Biochemist: The target is universal stress protein F from Rhodobacterales, and the starting design is a 66-residue minibinder.

Target: MYKNVLVPLSFDEDQVVEAVLTAAATLADPDAVVTLIHVMSPVPDYASSYFPAGYKDEARASIEASLSTMARDLPNARSVVCEGRPSNVILAWIKDRGIDCVIMSAHKPGTHEFNLGTTAAQVIRHVSCAVHVAR

Starting design: SNLESAIIKYDKETNTATITLTYREDYDPSEEEVIKEAKSIAKDILPLRDDVEVELEDPITVTIRN

The predicted pose of the binder on its target:
Amino acid sequence: MYKNVLVPLSFDEDQVVEAVLTAAATLADPDAVVTLIHVMSPVPDYASSYFPAGYKDEARASIEASLSTMARDLPNARSVVCEGRPSNVILAWIKDRGIDCVIMSAHKPGTHEFNLGTTAAQVIRHVSCAVHVAR
Amino acid sequence: SNLESAIIKYDKETNTATITLTYREDYDPSEEEVIKEAKSIAKDILPLRDDVEVELEDPITVTIRN
Repeated sequence: MYKNVLVPLSFDEDQVVEAVLTAAATLADPDAVVTLIHVMSPVPDYASSYFPAGYKDEARASIEASLSTMARDLPNARSVVCEGRPSNVILAWIKDRGIDCVIMSAHKPGTHEFNLGTTAAQVIRHVSCAVHVAR
Repeated sequence: SNLESAIIKYDKETNTATITLTYREDYDPSEEEVIKEAKSIAKDILPLRDDVEVELEDPITVTIRN
């Protein structure tokens, strides 16, 4: 169905990682490229002194390991860790890499209502490709 | 909610959202429920006017022309 799929993974409590990975496996054509991306937010200047030295390197390494494991379990998948504002990085990736489907998790998936999150709403508003929201 | 997923496309030039809803296998939503849920999703994307045009198609796809 899709040839170039982007799966942003925030790893917060609201994300249903299994749902988005299952959707990626279902929606991607057999020869499609699936990109698992995590965007690390920069620490605000006022907070930087509270974090131990090397915290960012340790966090990146942990995220890279998790993404790599998930990518091995999917055909033709790869993992990427970026730094910046999540919506900005995701939007740039979609435009620059010709993404034809973005797969995102619904906000607060255990609740009664089906809610988009702030990041998903920003992405939908600014792209022309399909955005699949799953829970 | 019985909604499992949604596919959303937004056309900025026409300010139009196209929302395809997938409900759980054994659930048959009414037209009113589908439109209400699609409008709720669209409100997360943009402020909706009171007089938006709404079109329902098969499969369960709602077009909202704001």

How does the binder sit?

Structural biologist: Every structure and outcome here comes from computation, with nothing measured. Residues numbered above 100 are the target's, and the rest are the binder's unless I say otherwise.

The binder's first strand runs along a target strand, with backbone hydrogen bonds from E4 to R135, A6 to V133 and I8 to V131. On one face, S5, I7 and K9 lie against A134, H132 and A130. On the other, A6, I8 and Y10 meet a largely hydrophobic surface of F114, V133 and I124, edged by R125. The binder's first helix adds I41, D44 and I45 around L116. Near the N-terminus, S1 hydrogen-bonds to H112 and L3 touches F114. This design is our first template.

Biochemist: What happens with S5T/I8Y/Y10R/I45V?

Structural biologist: Predicted affinity falls sharply. The mutant cannot be placed reliably, so I have no new contacts to describe. I8, Y10 and I45 all touch I124 in the template, and changing them together may disrupt that patch, but I cannot single out one mutation.

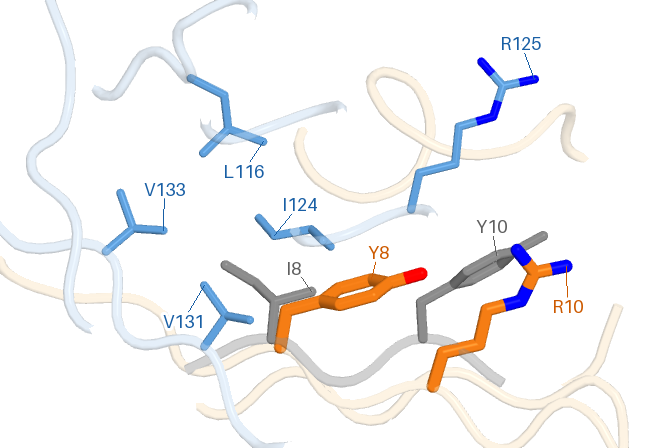
I8Y and Y10R near target I124, R125 and V133, with old side chains gray, new ones orange and target residues blue. In every panel, a dashed line is a polar contact in that particular model; the text goes by what most predictions agree on, which may be fewer bonds.

Biochemist: What about A6F/I8R, both in the first strand?

Structural biologist: This mutant is predicted to bind much more weakly. F6 reaches I124 and V133 as well as F114, and R8 hydrogen-bonds to the backbone of I124 and V127. However, Y10 leaves I124 and R125, and E4 loses its bond to R135. The larger side chains may fit at the expense of both ends of the strand.

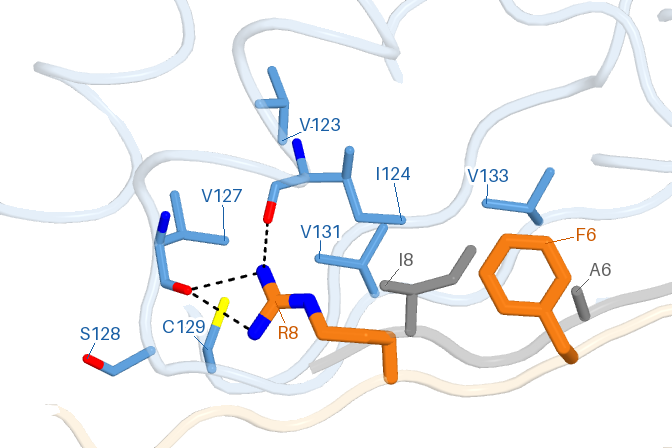
A6F and I8R beside target I124, V127, V131 and V133.

Biochemist: And A6E/I41V?

Structural biologist: The pair is predicted to be very harmful. E6 keeps the backbone pairing and forms a salt bridge with R135, but positions 3, 6 and 41 all lose their packing against F114, and the shorter V41 only grazes L116. Charge pairing seems a poor substitute for covering those hydrophobic side chains.

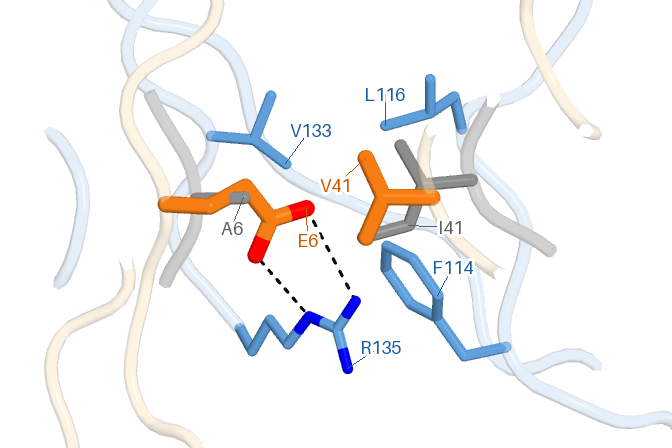
A6E and I41V with target F114, L116, V133 and R135.

Biochemist: How does L3F/I8Q fare?

Structural biologist: Predicted affinity falls a long way, and no dependable binding arrangement emerges. Glutamine would put a polar amide where I8 covers I124 and V133, which is plausibly costly. A bulkier residue at position 3, beside F114, could also contribute.

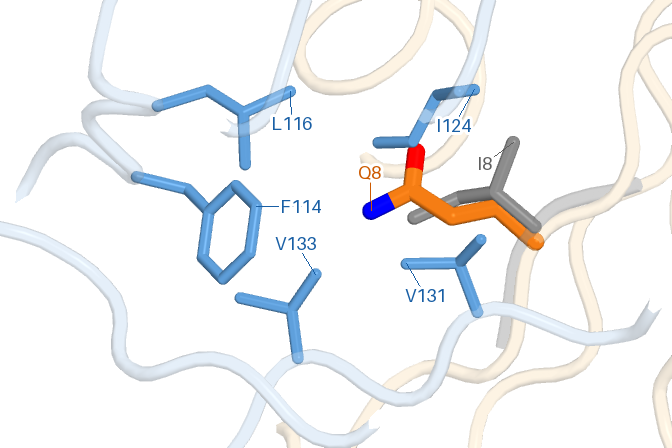
I8Q near target I124, V131 and V133.

Biochemist: What does S1H/Y10Q/E37I/I45D do?

Structural biologist: It is predicted to be strongly harmful, leaving the binder's position uncertain. In the template, I45 rests against L116, I124 and R125, and burying an aspartate there would mean stripping water from a charge. That is one possible cause, alongside the loss of the Y10 ring and the other mutations.

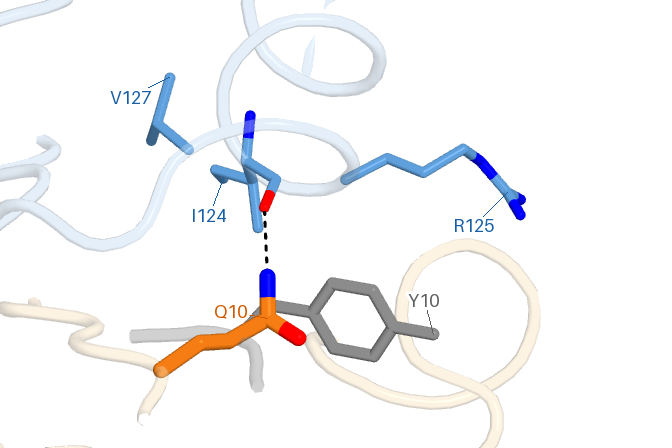
Y10Q beside target I124, R125 and V127.

Biochemist: What about E4T/D44W?

Structural biologist: These are predicted to be harmless, with no gain, so the template stays. T4 keeps the backbone bond to R135. On the helix, W44 gives up aspartate's hydrogen bond to L116 and spreads over the loop from N115 to T118. Broader contact does not necessarily improve a design.

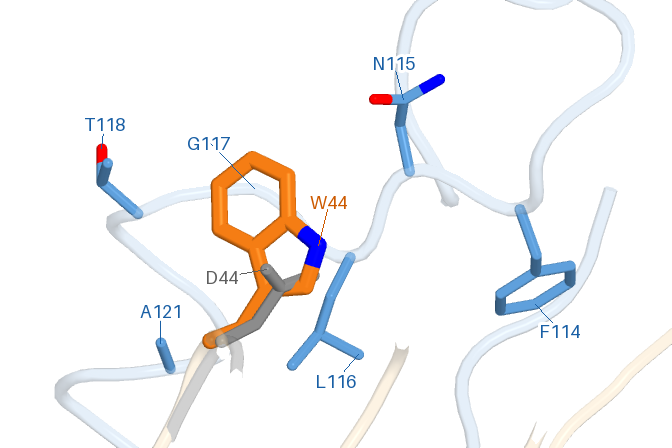
D44W with target N115, L116, G117 and T118.

Biochemist: And E4Q/I7T/K9R/D26G?

Structural biologist: Predicted affinity rises, and this mutant becomes the template. Where I7 simply lies against H132, the T7 hydroxyl can hydrogen-bond to it, which may suit the polar histidine better. Q4 keeps the bond to R135, R9 still rests on A130, and loop position 26 makes no lasting target contact. I8 loses its contact with V133. T7 is an attractive explanation, but the four mutations arrive together.

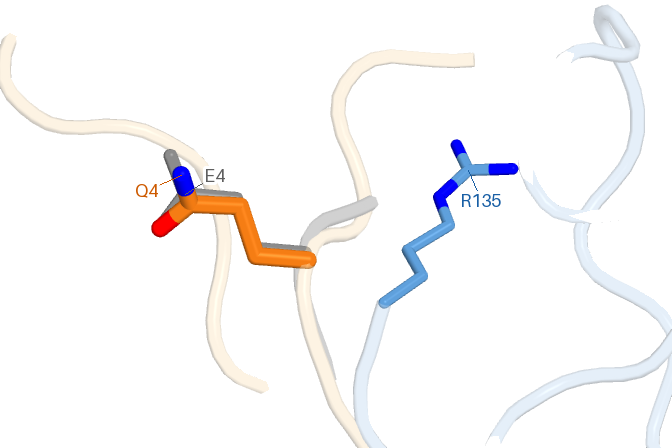
E4Q beside target R135.

Biochemist: How does A6P/I8A/R9K/Y10D compare with that template?

Structural biologist: It is predicted to bind far more weakly, with no trustworthy placement. Proline lacks the backbone NH used in strand pairing, so it probably disturbs the link to V133. A8 and D10 would also remove much of the hydrophobic cover over I124.

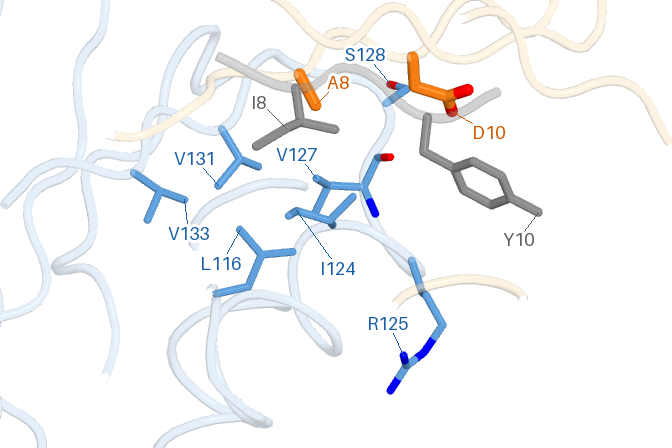
I8A and Y10D, laid onto the template's pose, near target I124, R125 and V131.

Biochemist: What happens with S1G/Q4K?

Structural biologist: Predicted affinity holds steady. G1 loses serine's hydrogen bonds to H112 and R135, suggesting that the binder's tip contributes little. K4 retains the backbone bond to R135, which requires no particular side chain.

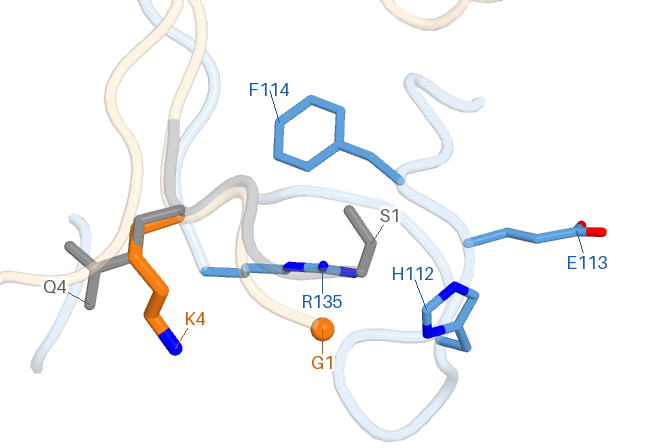
S1G and Q4K near target H112, E113 and R135.

Biochemist: And with L3I/I45V?

Structural biologist: Together they are predicted to be harmless. I3 touches F114 as leucine does. The smaller V45 stops packing against L116 and R125, but keeps its I124 contact and its backbone bond to R125, which is apparently enough.

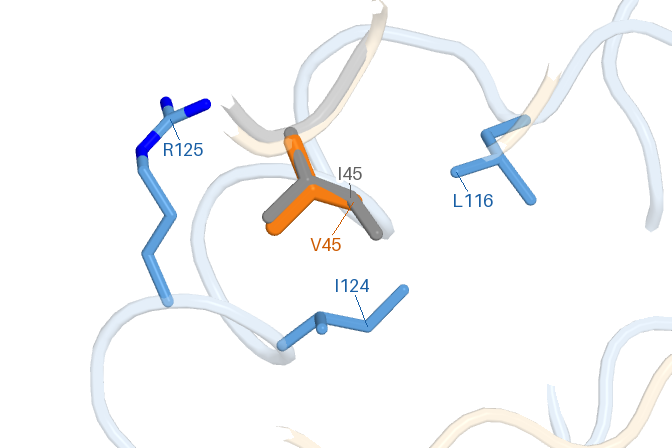
I45V with target L116, I124 and R125.

Biochemist: What does Q4M/Y10T do?

Structural biologist: Predicted binding is essentially unchanged. M4 preserves the backbone pairing. T10 replaces the ring's packing with hydrogen bonds to the backbone of I124 and V127, while R9 bonds to the target's Y2 and K12 to the R125 backbone. These polar contacts may compensate for the ring.

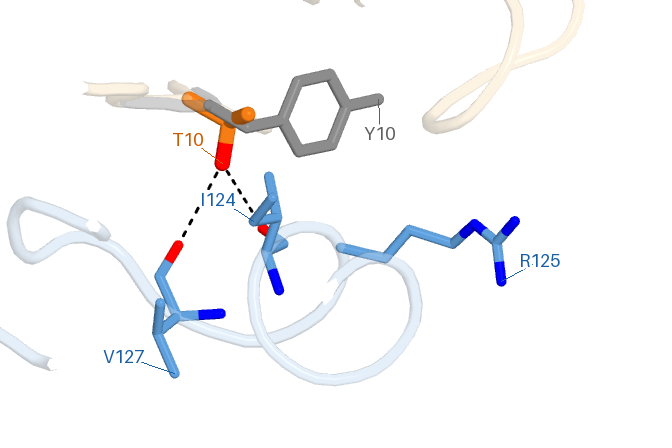
Y10T beside target I124, R125 and V127.

Biochemist: How about Q4E/E25K?

Structural biologist: The prediction is neutral. Loop position 25 stays clear of the target, and E4 makes the same backbone bond as Q4. Restoring glutamate has no evident cost, so E4Q probably does not explain the earlier gain.

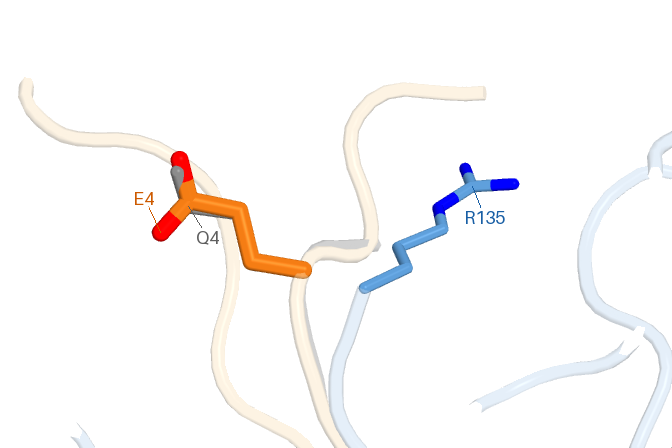
Q4E next to target R135.

Biochemist: And T7I/R9K?

Structural biologist: Reverting these two is predicted to be harmful. I7 touches H132 without the hydrogen bond, while K9 still lies on A130 and I8 regains V133. This supports keeping T7 and R9 as a pair. The lost bond points toward T7, although their effects are not separated.

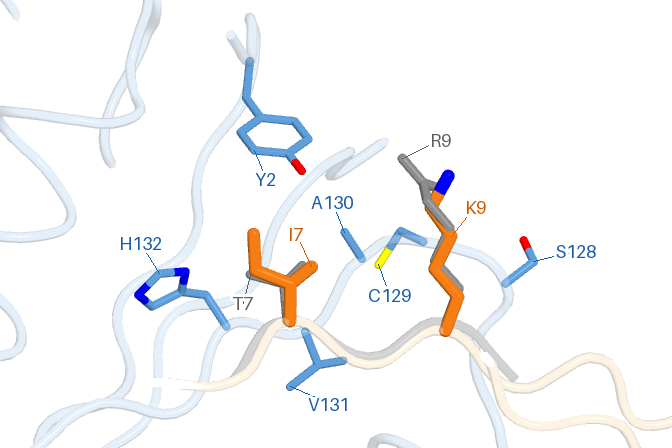
T7I and R9K near target Y2, A130 and H132.

Biochemist: What comes of A6F/T7Y/R9W/I45Q?

Structural biologist: Predicted affinity falls steeply, and the complex is too uncertain to read contacts from. Three large aromatics may crowd the pairing strand, and Q45 would put a polar group against L116 and I124.

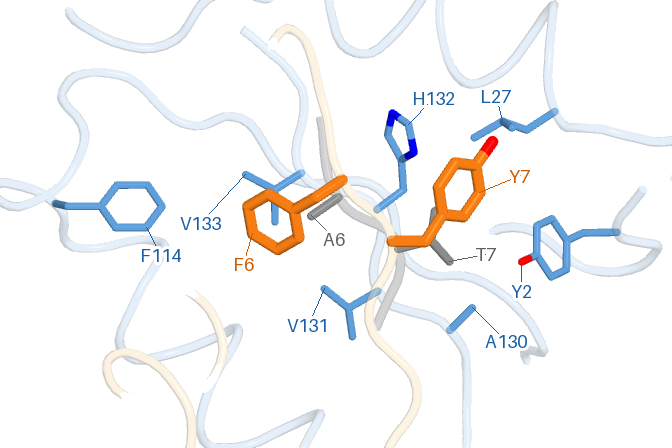
A6F and T7Y with target F114, H132 and V133.

Biochemist: How does Q4K/T7I/D44Y/I45V fare?

Structural biologist: This combination is predicted to be very harmful. Y44 gains contacts with N115 and A121, but I7 cannot hydrogen-bond to H132, V45 loses L116, and S1 loses its backbone pairing with H112. Q4K and I45V are tolerated in other mutants, so suspicion falls on T7I, D44Y or the combination. The contacts do not readily explain so large a drop.

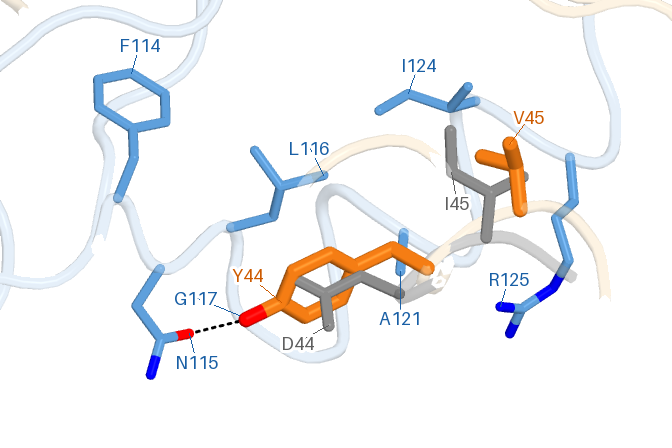
D44Y and I45V near target N115, L116, A121 and I124.

Biochemist: What about I41L/I45V, both in the helix?

Structural biologist: Predicted affinity stays about level. L41 covers F114 and L116 as isoleucine does, and V45 keeps I124 and R125. I8 picks up L116 as position 45 loses it, while A6 loses F114. This patch seems to accommodate modest swaps among aliphatic side chains.

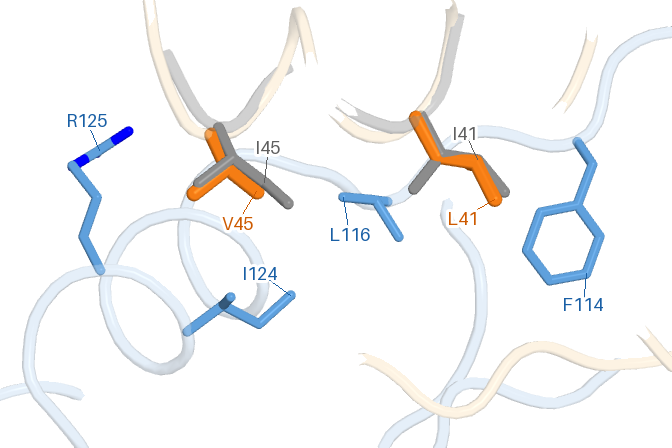
I41L and I45V with target F114, L116, I124 and R125.

Biochemist: And L3K/S5N/R9K/Y10I?

Structural biologist: The mutant is predicted to bind more weakly. K3 leaves F114 for R135, K9 only brushes A130, and I10 keeps I124 but loses R125. S1 also loses its hydrogen bonds. N5 adds bonds to H132 and R135, but these apparently cannot offset the losses along the strand.

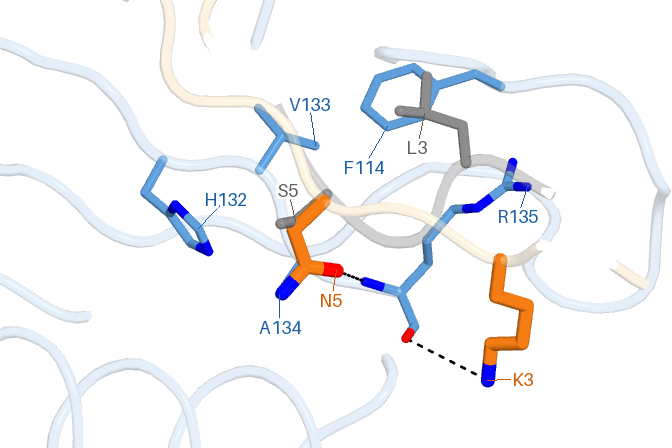
L3K and S5N near target F114, H132, A134 and R135.

Biochemist: What happens with A17L/E55D?

Structural biologist: The pair is predicted to be helpful, and it joins the template. L17, on the second strand, just reaches I124, whereas alanine has no steady target contact. Position 55, on the third strand, remains off the interface. L46 now rests against R125, and the D44 backbone loses its bond to that residue. Leucine may fill space behind the interface and adjust the packing, but the contacts do not settle the cause.

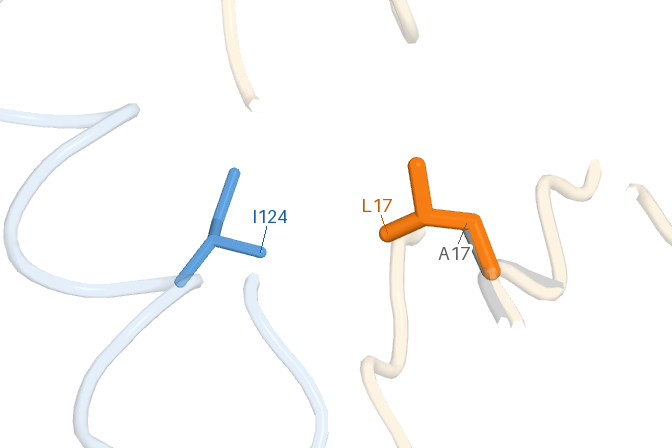
A17L near target I124.

Biochemist: How about S5N/I8F?

Structural biologist: These are predicted to be harmless but bring no gain, so the template stands. N5 adds contact with H132. F8 keeps I124 and the backbone bond to V131 while reaching L116 and V133, but D44 loses L116 and L46 loses R125. A nonpolar ring seems to fit here, with gains and losses roughly balancing.

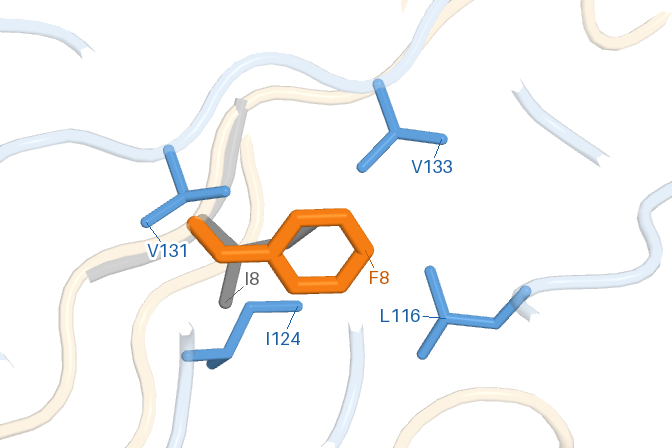
I8F with target L116, I124, V131 and V133.

Biochemist: Which design comes out best overall?

Structural biologist: The one carrying E4Q/I7T/K9R/A17L/D26G/E55D. It is predicted to bind far more tightly than the starting design, and its interface is modelled with confidence.

Final design: SNLQSATIRYDKETNTLTITLTYREGYDPSEEEVIKEAKSIAKDILPLRDDVEVDLEDPITVTIRN

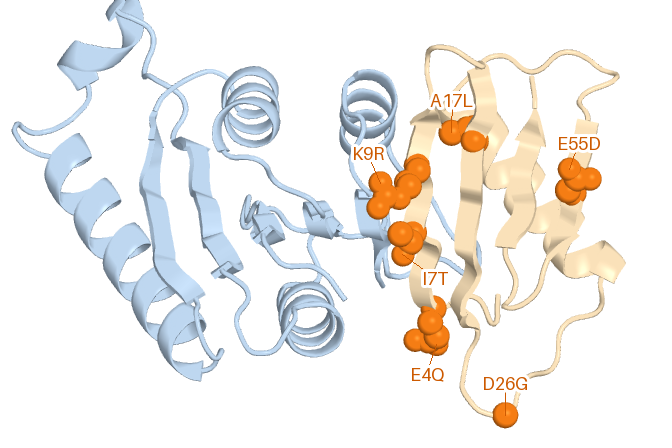
The whole final complex, with the target pale blue, the binder pale orange and side chains that differ from the start as orange spheres.

Biochemist: What does this target want from a binder?

Structural biologist: The predictions favor a strand whose backbone pairs with R135, V133 and V131 through positions 4, 6 and 8. Position 4 accepts varied side chains. Position 6 does best as a small alanine, and position 8 as a hydrophobic isoleucine or phenylalanine over I124. On the other face, they favor T7 hydrogen-bonding to H132 together with R9, which in the final design lies on C129 and A130 and bonds to the S128 backbone. Position 10 can use either tyrosine's packing or threonine's hydrogen bonds.

Around that strand, they favor aliphatic side chains at positions 3, 41 and 45 to cover F114, L116 and I124, with L46 against R125. Position 44 tolerates aspartate or tryptophan, and L17 is favored in company with D55.

They disfavor mutants with proline, glutamate or phenylalanine at position 6, with alanine or a polar or charged group at 8, including tyrosine, or with a polar replacement at 45. Each of those warnings comes from combined mutations, so individual blame is uncertain. Across the mutants, extra hydrogen bonds or salt bridges tend not to rescue predicted affinity when the hydrophobic cover is lost at several positions.